Student: The target is a thioesterase from Novosphingobium, with this sequence: MPKPDPSLLNPSRYTGRHVIMPRFGDLDYNMHVNNAAMAMFMEDARFCFNRSNGFYDDLGESKSMLVSIAIEFLEQTHVDTPVTVHSAYERLGRSSLTLLQLATQDNRAVAFARSVVVTATSAGVAMPLPAAFVEKAHTLMLRP

The starting minibinder is: SRRKAFLERYRALKERIEELVEYLKSKNPNPARAIKMFLEHVEVVEKSNDKEALRYLREKGYSYDDLEKFLEILKYMIKKELG

Predicted structure:
Amino acid sequence: MPKPDPSLLNPSRYTGRHVIMPRFGDLDYNMHVNNAAMAMFMEDARFCFNRSNGFYDDLGESKSMLVSIAIEFLEQTHVDTPVTVHSAYERLGRSSLTLLQLATQDNRAVAFARSVVVTATSAGVAMPLPAAFVEKAHTLMLRP
Amino acid sequence: SRRKAFLERYRALKERIEELVEYLKSKNPNPARAIKMFLEHVEVVEKSNDKEALRYLREKGYSYDDLEKFLEILKYMIKKELG
């Protein structure tokens, strides 16, 4: 994945916010938050963002699946300070959506992620994003 | 108990941890702050009974597994930095 455009590293462009306190179990042997822990922080924030926006309620019988995530690790992340994950939708397709997430700590950009989620039946047949969700999600897109 | 087992491991390393903190003070303040935070939790665990300590850790979002992992990181750092 290419380096993120610096304009994507501006937290004020994001429409969702989730604060996580790192634990000692999240550390590597250099006392930095390890890559796997950062990915879990992104997942927690993504779940909360989608849930708070009604995504899961609007799915009805459809299911959602994360089909890709690409994470750039920008700076070292420490245990003694909260990590904030900022989230926003980047693109709403017919049966998929792309999210952007920016993790910050002490106002430093420490990680960036782009994720793709698809909606489908339990048998894996693509289904449109719920219309009610799409209408709401326009206000939750990444700000200019 | 998990508390007694953890404290036994901690106490075996206590003097080396203190030496590590002195070594790191002005040299690398981020690890020193992490160790200080850990030591504050250990102090509460030492002064508490098993039930109180577990409640305290849960309120802070921690488990003994977290604290024991940090001890393993400290053992590694002690070898790396102090020999």
């Amino acid at each position: 994945m290419p380096k993120p455009d610096p304009s994507l590293l501006n937290p004020s462009r994001y429409t969702g916010r989730h604060v996580i306190m790192p634990r000692f179990g999240d550390l590597d042997y250099n006392m930095h938050v390890n890559n796997a822990a950062m990915a879990m922080f992104m997942e927690d924030a993504r779940f909360c963002f989608n849930r708070s926006n009604g995504f899961y309620d609007d799915l009805g019988e459809s299911k959602s699946m994360l089909v890709s995530i690409a994470i750039e690790f920008l700076e070292q992340t420490h245990v003694d300070t909260p990590v904030t994950v900022h989230s926003a939708y980047e693109r709403l397709g017919r049966s998929s959506l792309t999210l952007l997430q920016l993790a910050t700590q002490d106002n430093r950009a420490v990680a960036f992620a782009r994720s793709v989620v698809v909606t489908a039946t339990s048998a894996g047949v693509a289904m449109p994003l719920p219309a009610a969700f799409v209408e709401k999600a326009h206000t939750l897109m990444l700000r200019p | 108990s998990r508390r007694k087992a953890f404290l036994e491991r901690y106490r075996a390393l206590k003097e080396r941890i203190e030496e590590l903190v002195e070594y790191l003070k002005s040299k690398n303040p981020n690890p020193a702050r992490a160790i200080k935070m850990f030591l504050e939790h250990v102090e509460v665990v030492e002064k508490s009974n098993d039930k109180e300590a577990l409640r305290y850790l849960r309120e802070k979002g921690y488990s003994y597994d977290d604290l024991e992992k940090f001890l393993e990181i400290l053992k590694y750092m002690i070898k790396k930095e102090l020999g």

All structures and binding changes here are computed predictions, with nothing measured.

What does Asn30Ala + Phe38Ile do in the first round?

Tutor: Predicted binding is greatly reduced. The binder's Asn30 hydrogen-bonds to target His78, and its Phe38 rests against target Phe24. The variant cannot be placed reliably, and neither mutation can be blamed separately.

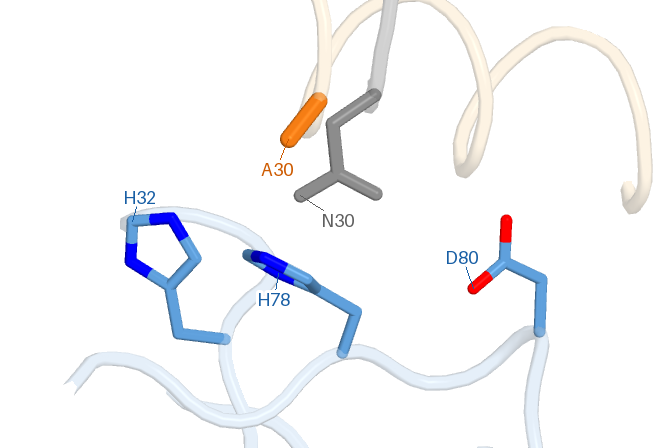
Asn30Ala is shown with the old side chain in gray, the new one in orange, and target His32, His78 and Asp80 in blue. Each close-up shows one of several predicted models, with close polar atoms joined by dashes; some don't hold up in repeat predictions, and the text doesn't count them.

Student: What about Asn30Tyr?

Tutor: Predicted affinity rises sharply, making this the running best. Where asparagine reaches only target His78, tyrosine lies against target Met31, His32, His78, Val79 and Asp80, hydrogen-bonding to the backbones of Met31 and Val79. Its large ring and hydroxyl probably help by bridging two target loops.

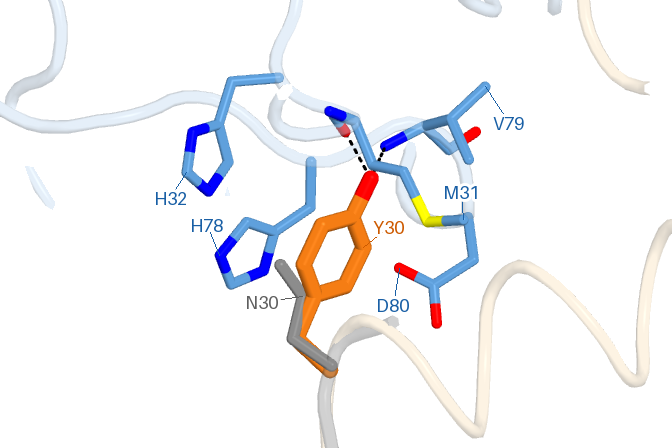
Asn30Tyr appears with target Met31, His32, His78, Val79 and Asp80.

Student: And adding Leu74Ala?

Tutor: Predicted binding is reduced, so the running best stands. Leucine sits against target Met31, which alanine hardly reaches, and binder Tyr30 also loses its hold on that residue. Poorer cover for the hydrophobic methionine may be the cost.

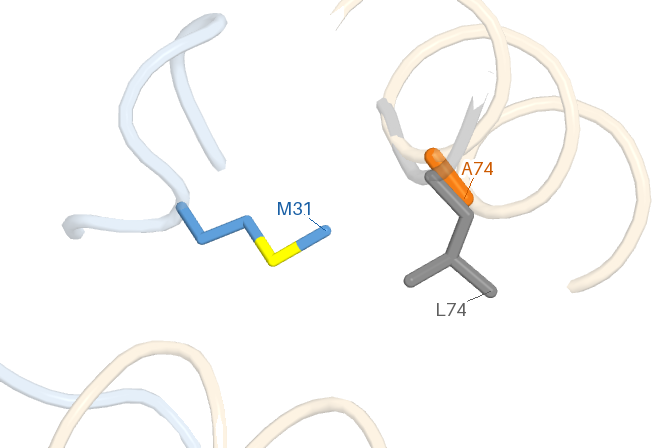
Leu74Ala is drawn beside target Met31.

Student: How does Phe38Val + Phe70Met fare?

Tutor: Predicted affinity falls steeply, and no dependable arrangement emerges. Both binder phenylalanines touch target Phe24, with Phe70 also meeting target Leu27 and Met31. Their broad rings plausibly enclose this hydrophobic patch better than the replacements.

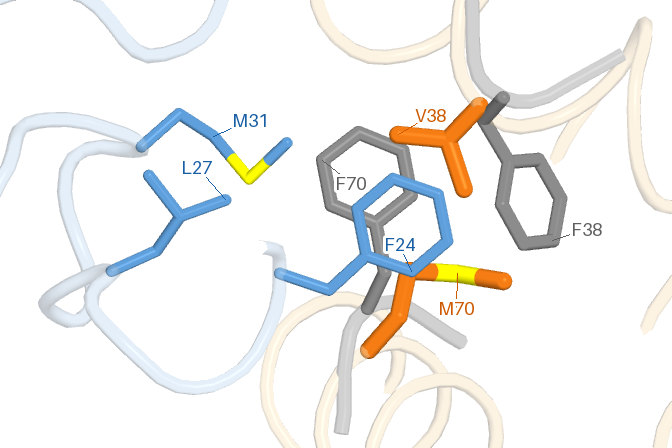
Phe38Val + Phe70Met is shown with target Phe24, Leu27 and Met31.

Student: What happens with Gly61Trp + Phe70Ile?

Tutor: Predicted binding is much reduced, leaving the binder's placement uncertain. Its Gly61 makes a backbone hydrogen bond to target Arg23. Tryptophan might strain that binder loop, while isoleucine removes the ring at position 70; either could be responsible.

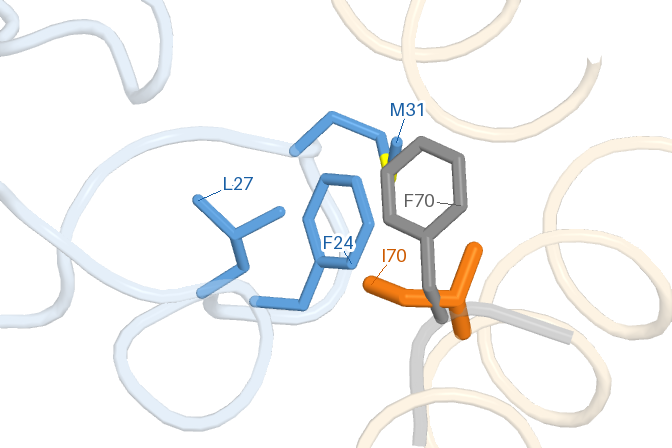
Phe70Ile is drawn with target Phe24, Leu27 and Met31.

Student: And Pro31Trp + Arg33Asn + Ile73Tyr?

Tutor: There is a large fall in predicted affinity. In the running best, binder Arg33 forms a salt bridge with target Asp80, binder Ile73 fits against target Leu27, Tyr29 and Met31, and binder Pro31 grazes that methionine. Lost charge or added bulk could hurt, but there is no trustworthy complex to distinguish them.

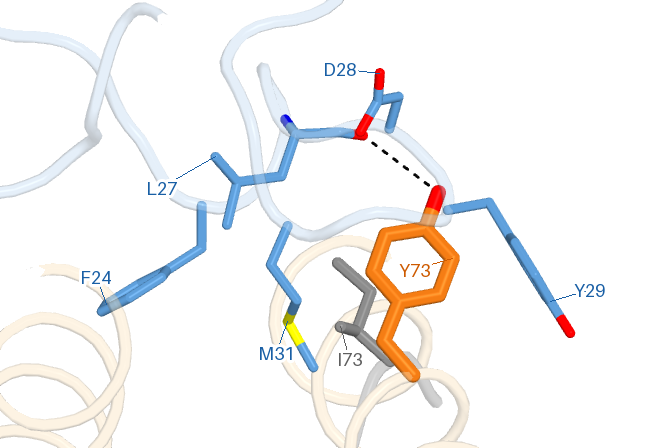
Ile73Tyr appears with target Phe24, Leu27, Asp28, Tyr29 and Met31.

Student: What does Tyr30Trp + Arg55Glu + Lys60Gln give?

Tutor: Predicted binding is strongly reduced. Tryptophan still touches target Met31, His32 and His78 and hydrogen-bonds to His78, but it lacks tyrosine's backbone bonds and its reach to target Val79 and Asp80. Binder positions 55 and 60 make no lasting target contact, so the ring swap is the likeliest cause, though it is not isolated.

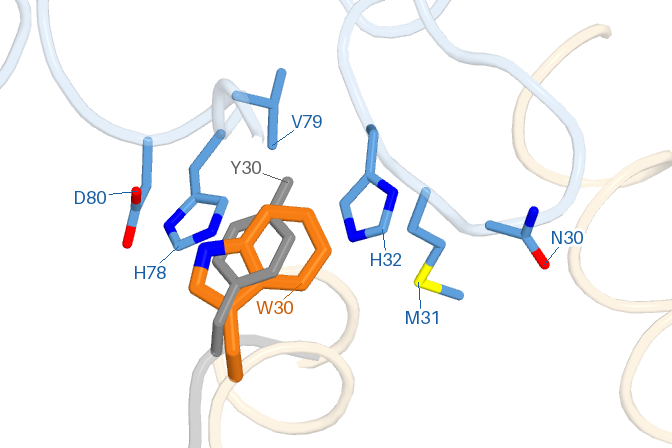
Tyr30Trp is shown among target Asn30, Met31, His32, His78, Val79 and Asp80.

Student: How about Phe70Lys + Glu72Asp?

Tutor: Predicted affinity falls far, with no reliable binding geometry. Lysine puts a charge where phenylalanine meets target Phe24, Leu27 and Met31, probably a poor match for those oily side chains. Binder Glu72 only brushes target Tyr29, though shortening it could contribute.

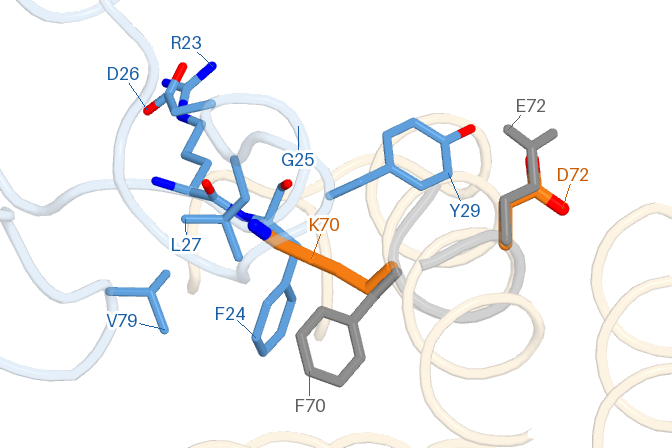
Phe70Lys + Glu72Asp is overlaid on the earlier design's pose, with target Arg23, Phe24, Gly25, Asp26, Leu27, Tyr29 and Val79.

Student: What comes of Tyr62Gln + Leu74Ala?

Tutor: Predicted binding is improved, and both mutations enter the running best. Like tyrosine, Gln62 in the binder's loop leans on target Arg23 and Phe24, but its amide adds hydrogen bonds to the backbones of target Pro22 and Phe24. Binder Ala74 again scarcely reaches target Met31, and binder Tyr30 loses its backbone bonds. Since Leu74Ala alone is unfavorable, glutamine appears to supply the gain.

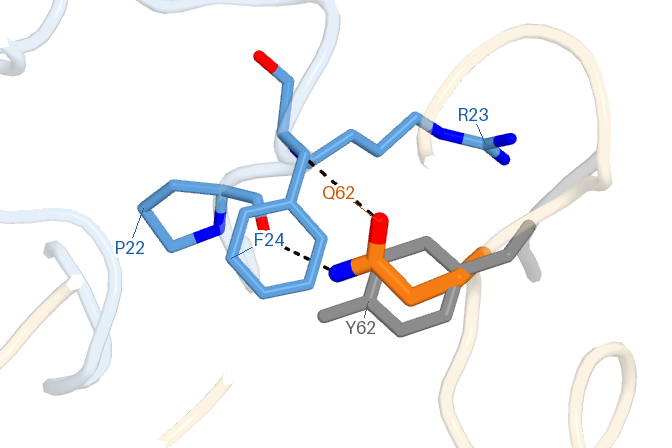
Tyr62Gln is drawn with target Pro22, Arg23 and Phe24.

Student: And Asp66Trp on that design?

Tutor: Predicted affinity falls sharply. Aspartate makes a salt bridge with target Arg23 and a hydrogen bond to the backbone of target Gly25. Tryptophan touches the same stretch but makes neither, and binder Gln62 loses its bond to target Pro22. Bulk seems a poor substitute for these polar links.

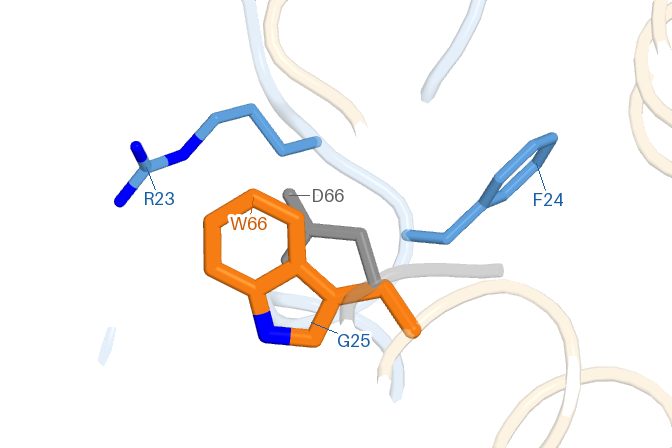
Asp66Trp appears beside target Arg23, Phe24 and Gly25.

Student: What does Arg55Glu do by itself?

Tutor: Predicted binding is essentially unchanged, and the mutation is not kept. Neither side chain, on the binder's third helix, engages the target steadily. This supports suspecting Tyr30Trp in the earlier combination.

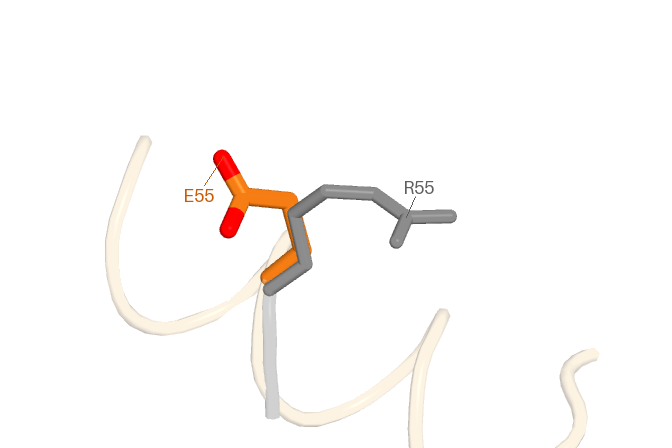
Arg55Glu is shown with no target residue close enough to draw.

Student: How does Tyr30Ser + Pro31His turn out?

Tutor: Predicted affinity stays about level, so the running best remains. Serine gives up tyrosine's contact with target His32 and only skims target His78. Histidine keeps proline's contact with target Met31 and adds a hydrogen bond to the backbone of target Asn30, which may offset the loss.

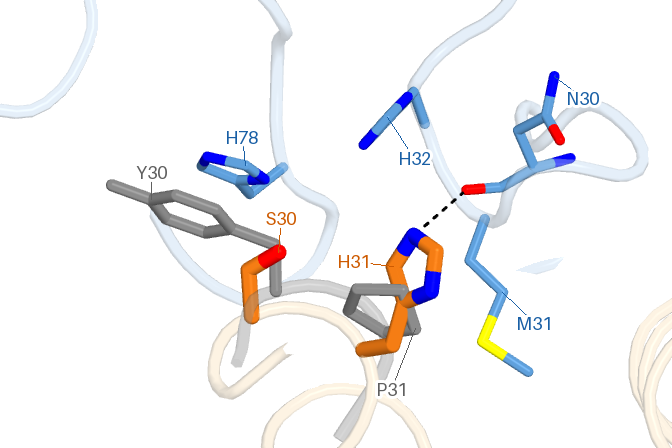
Tyr30Ser + Pro31His is drawn with target Asn30, Met31, His32 and His78.

Student: What about Glu8Lys + Glu18Leu + Asn28Glu?

Tutor: Predicted affinity rises, and all three join the running best. Binder positions 8 and 18 lie in the first helix and 28 in a loop, none in sustained contact with the target before or after. Binder Tyr30 regains its backbone bonds to target Met31 and Val79 while some other contacts vanish, but the contacts do not explain how these mutations help.

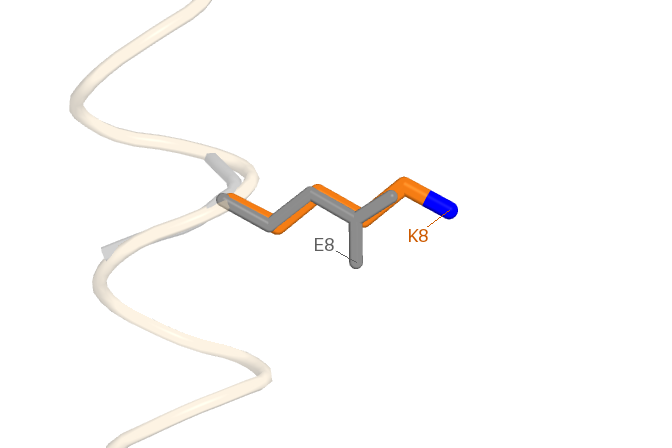
Glu8Lys is pictured without target residues, as none is near enough.

Student: And Tyr30Phe + Lys69Glu + Met77Ile?

Tutor: Predicted binding is reduced. Lacking the hydroxyl, phenylalanine stays against target His32 and His78 but loses the backbone bonds. Binder position 69 still touches target Gly25, while position 77 keeps target Met31 and loses target Asn30. The hydroxyl may matter, but the three effects cannot be separated.

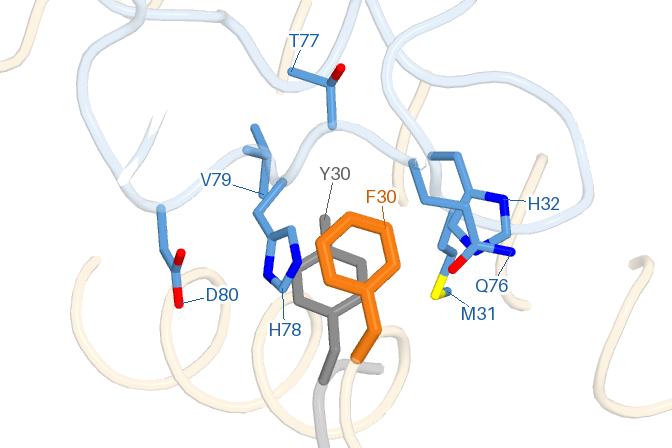
Tyr30Phe appears with target Met31, His32, Gln76, Thr77, His78, Val79 and Asp80.

Student: What follows from Tyr30Arg + Tyr76Leu?

Tutor: Predicted affinity falls. Arginine trades tyrosine's backbone bonds for salt bridges with target Asp80 and Asp106 and a hydrogen bond to target Thr81. Leucine at binder position 76 still meets target Tyr29. The new charge pairs apparently cannot make up for what the two tyrosines provide.

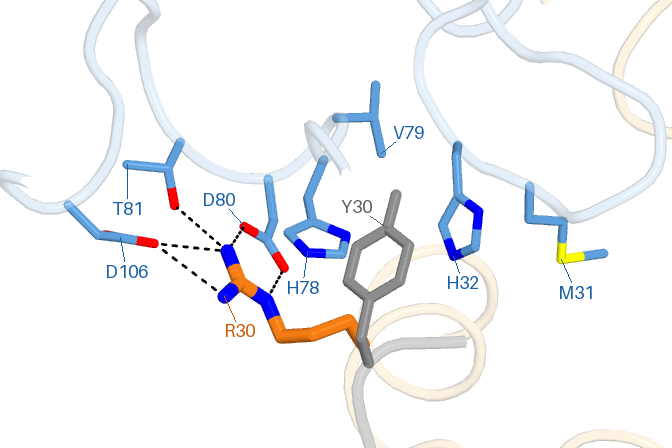
Tyr30Arg is shown with target Met31, His32, His78, Val79, Asp80, Thr81 and Asp106.

Student: How about Tyr30Met + Arg33His + Ile73Arg?

Tutor: Predicted binding is heavily reduced. Of tyrosine's partners, methionine retains only target His78. Histidine loses arginine's salt bridge to target Asp80 and hydrogen bond to target His78. Binder Arg73 bonds to the backbone of target Leu27 but abandons target Met31. These losses probably add together.

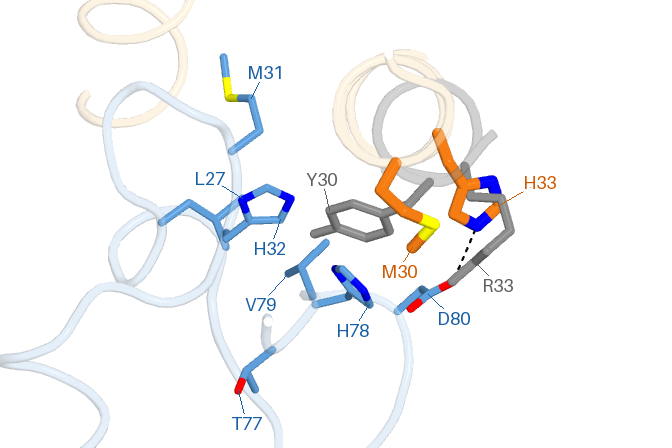
Tyr30Met + Arg33His is drawn with target Leu27, Met31, His32, Thr77, His78, Val79 and Asp80.

Student: And Ile73Val?

Tutor: Predicted binding is about unchanged, and isoleucine stays. Valine no longer reaches target Leu27 but still meets target Tyr29 and Met31, so a slightly smaller hydrophobic side chain seems tolerated.

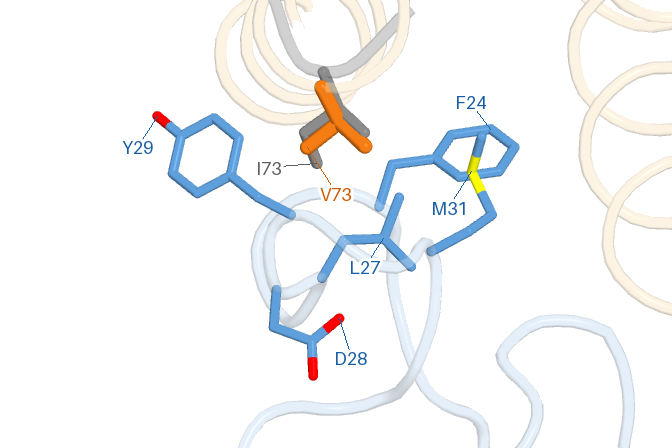
Ile73Val appears with target Phe24, Leu27, Asp28, Tyr29 and Met31.

Student: Which design is best overall?

Tutor: The one carrying Glu8Lys + Glu18Leu + Asn28Glu + Asn30Tyr + Tyr62Gln + Leu74Ala, with a confidently modelled interface and predicted binding greatly improved over the start: SRRKAFLKRYRALKERILELVEYLKSKEPYPARAIKMFLEHVEVVEKSNDKEALRYLREKGQSYDDLEKFLEIAKYMIKKELG

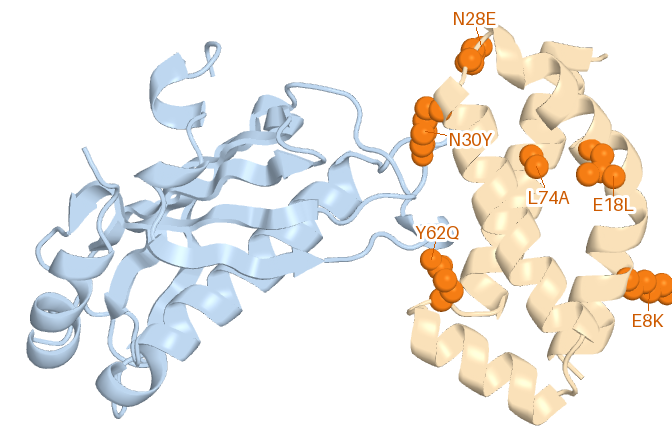
The whole final complex shows the target in pale blue, the binder in pale orange, and side chains differing from the start as orange spheres.

Student: So what does this target want from a binder?

Tutor: The predictions favor hydrophobic cover for target Phe24, Leu27, Tyr29 and Met31, supplied by binder Ile35, Met37, Phe38, Leu67, Phe70, Ile73, Tyr76 and Met77. Valine also serves at 73, whereas every variant replacing Phe38 or Phe70 fares much worse, though always alongside other mutations.

Around that patch, they favor binder side chains that hydrogen-bond to the target's backbone, especially tyrosine at 30 and glutamine at 62, with serine at 30 plus histidine at 31 a comparable alternative in one design. They also favor complementary charges, with binder Arg33 facing target Asp80 and binder Asp66 beside target Arg23. They argue against tryptophan at binder position 66, against Leu74Ala alone and, less certainly, against tryptophan at 30 or a positive charge at 70 or 73.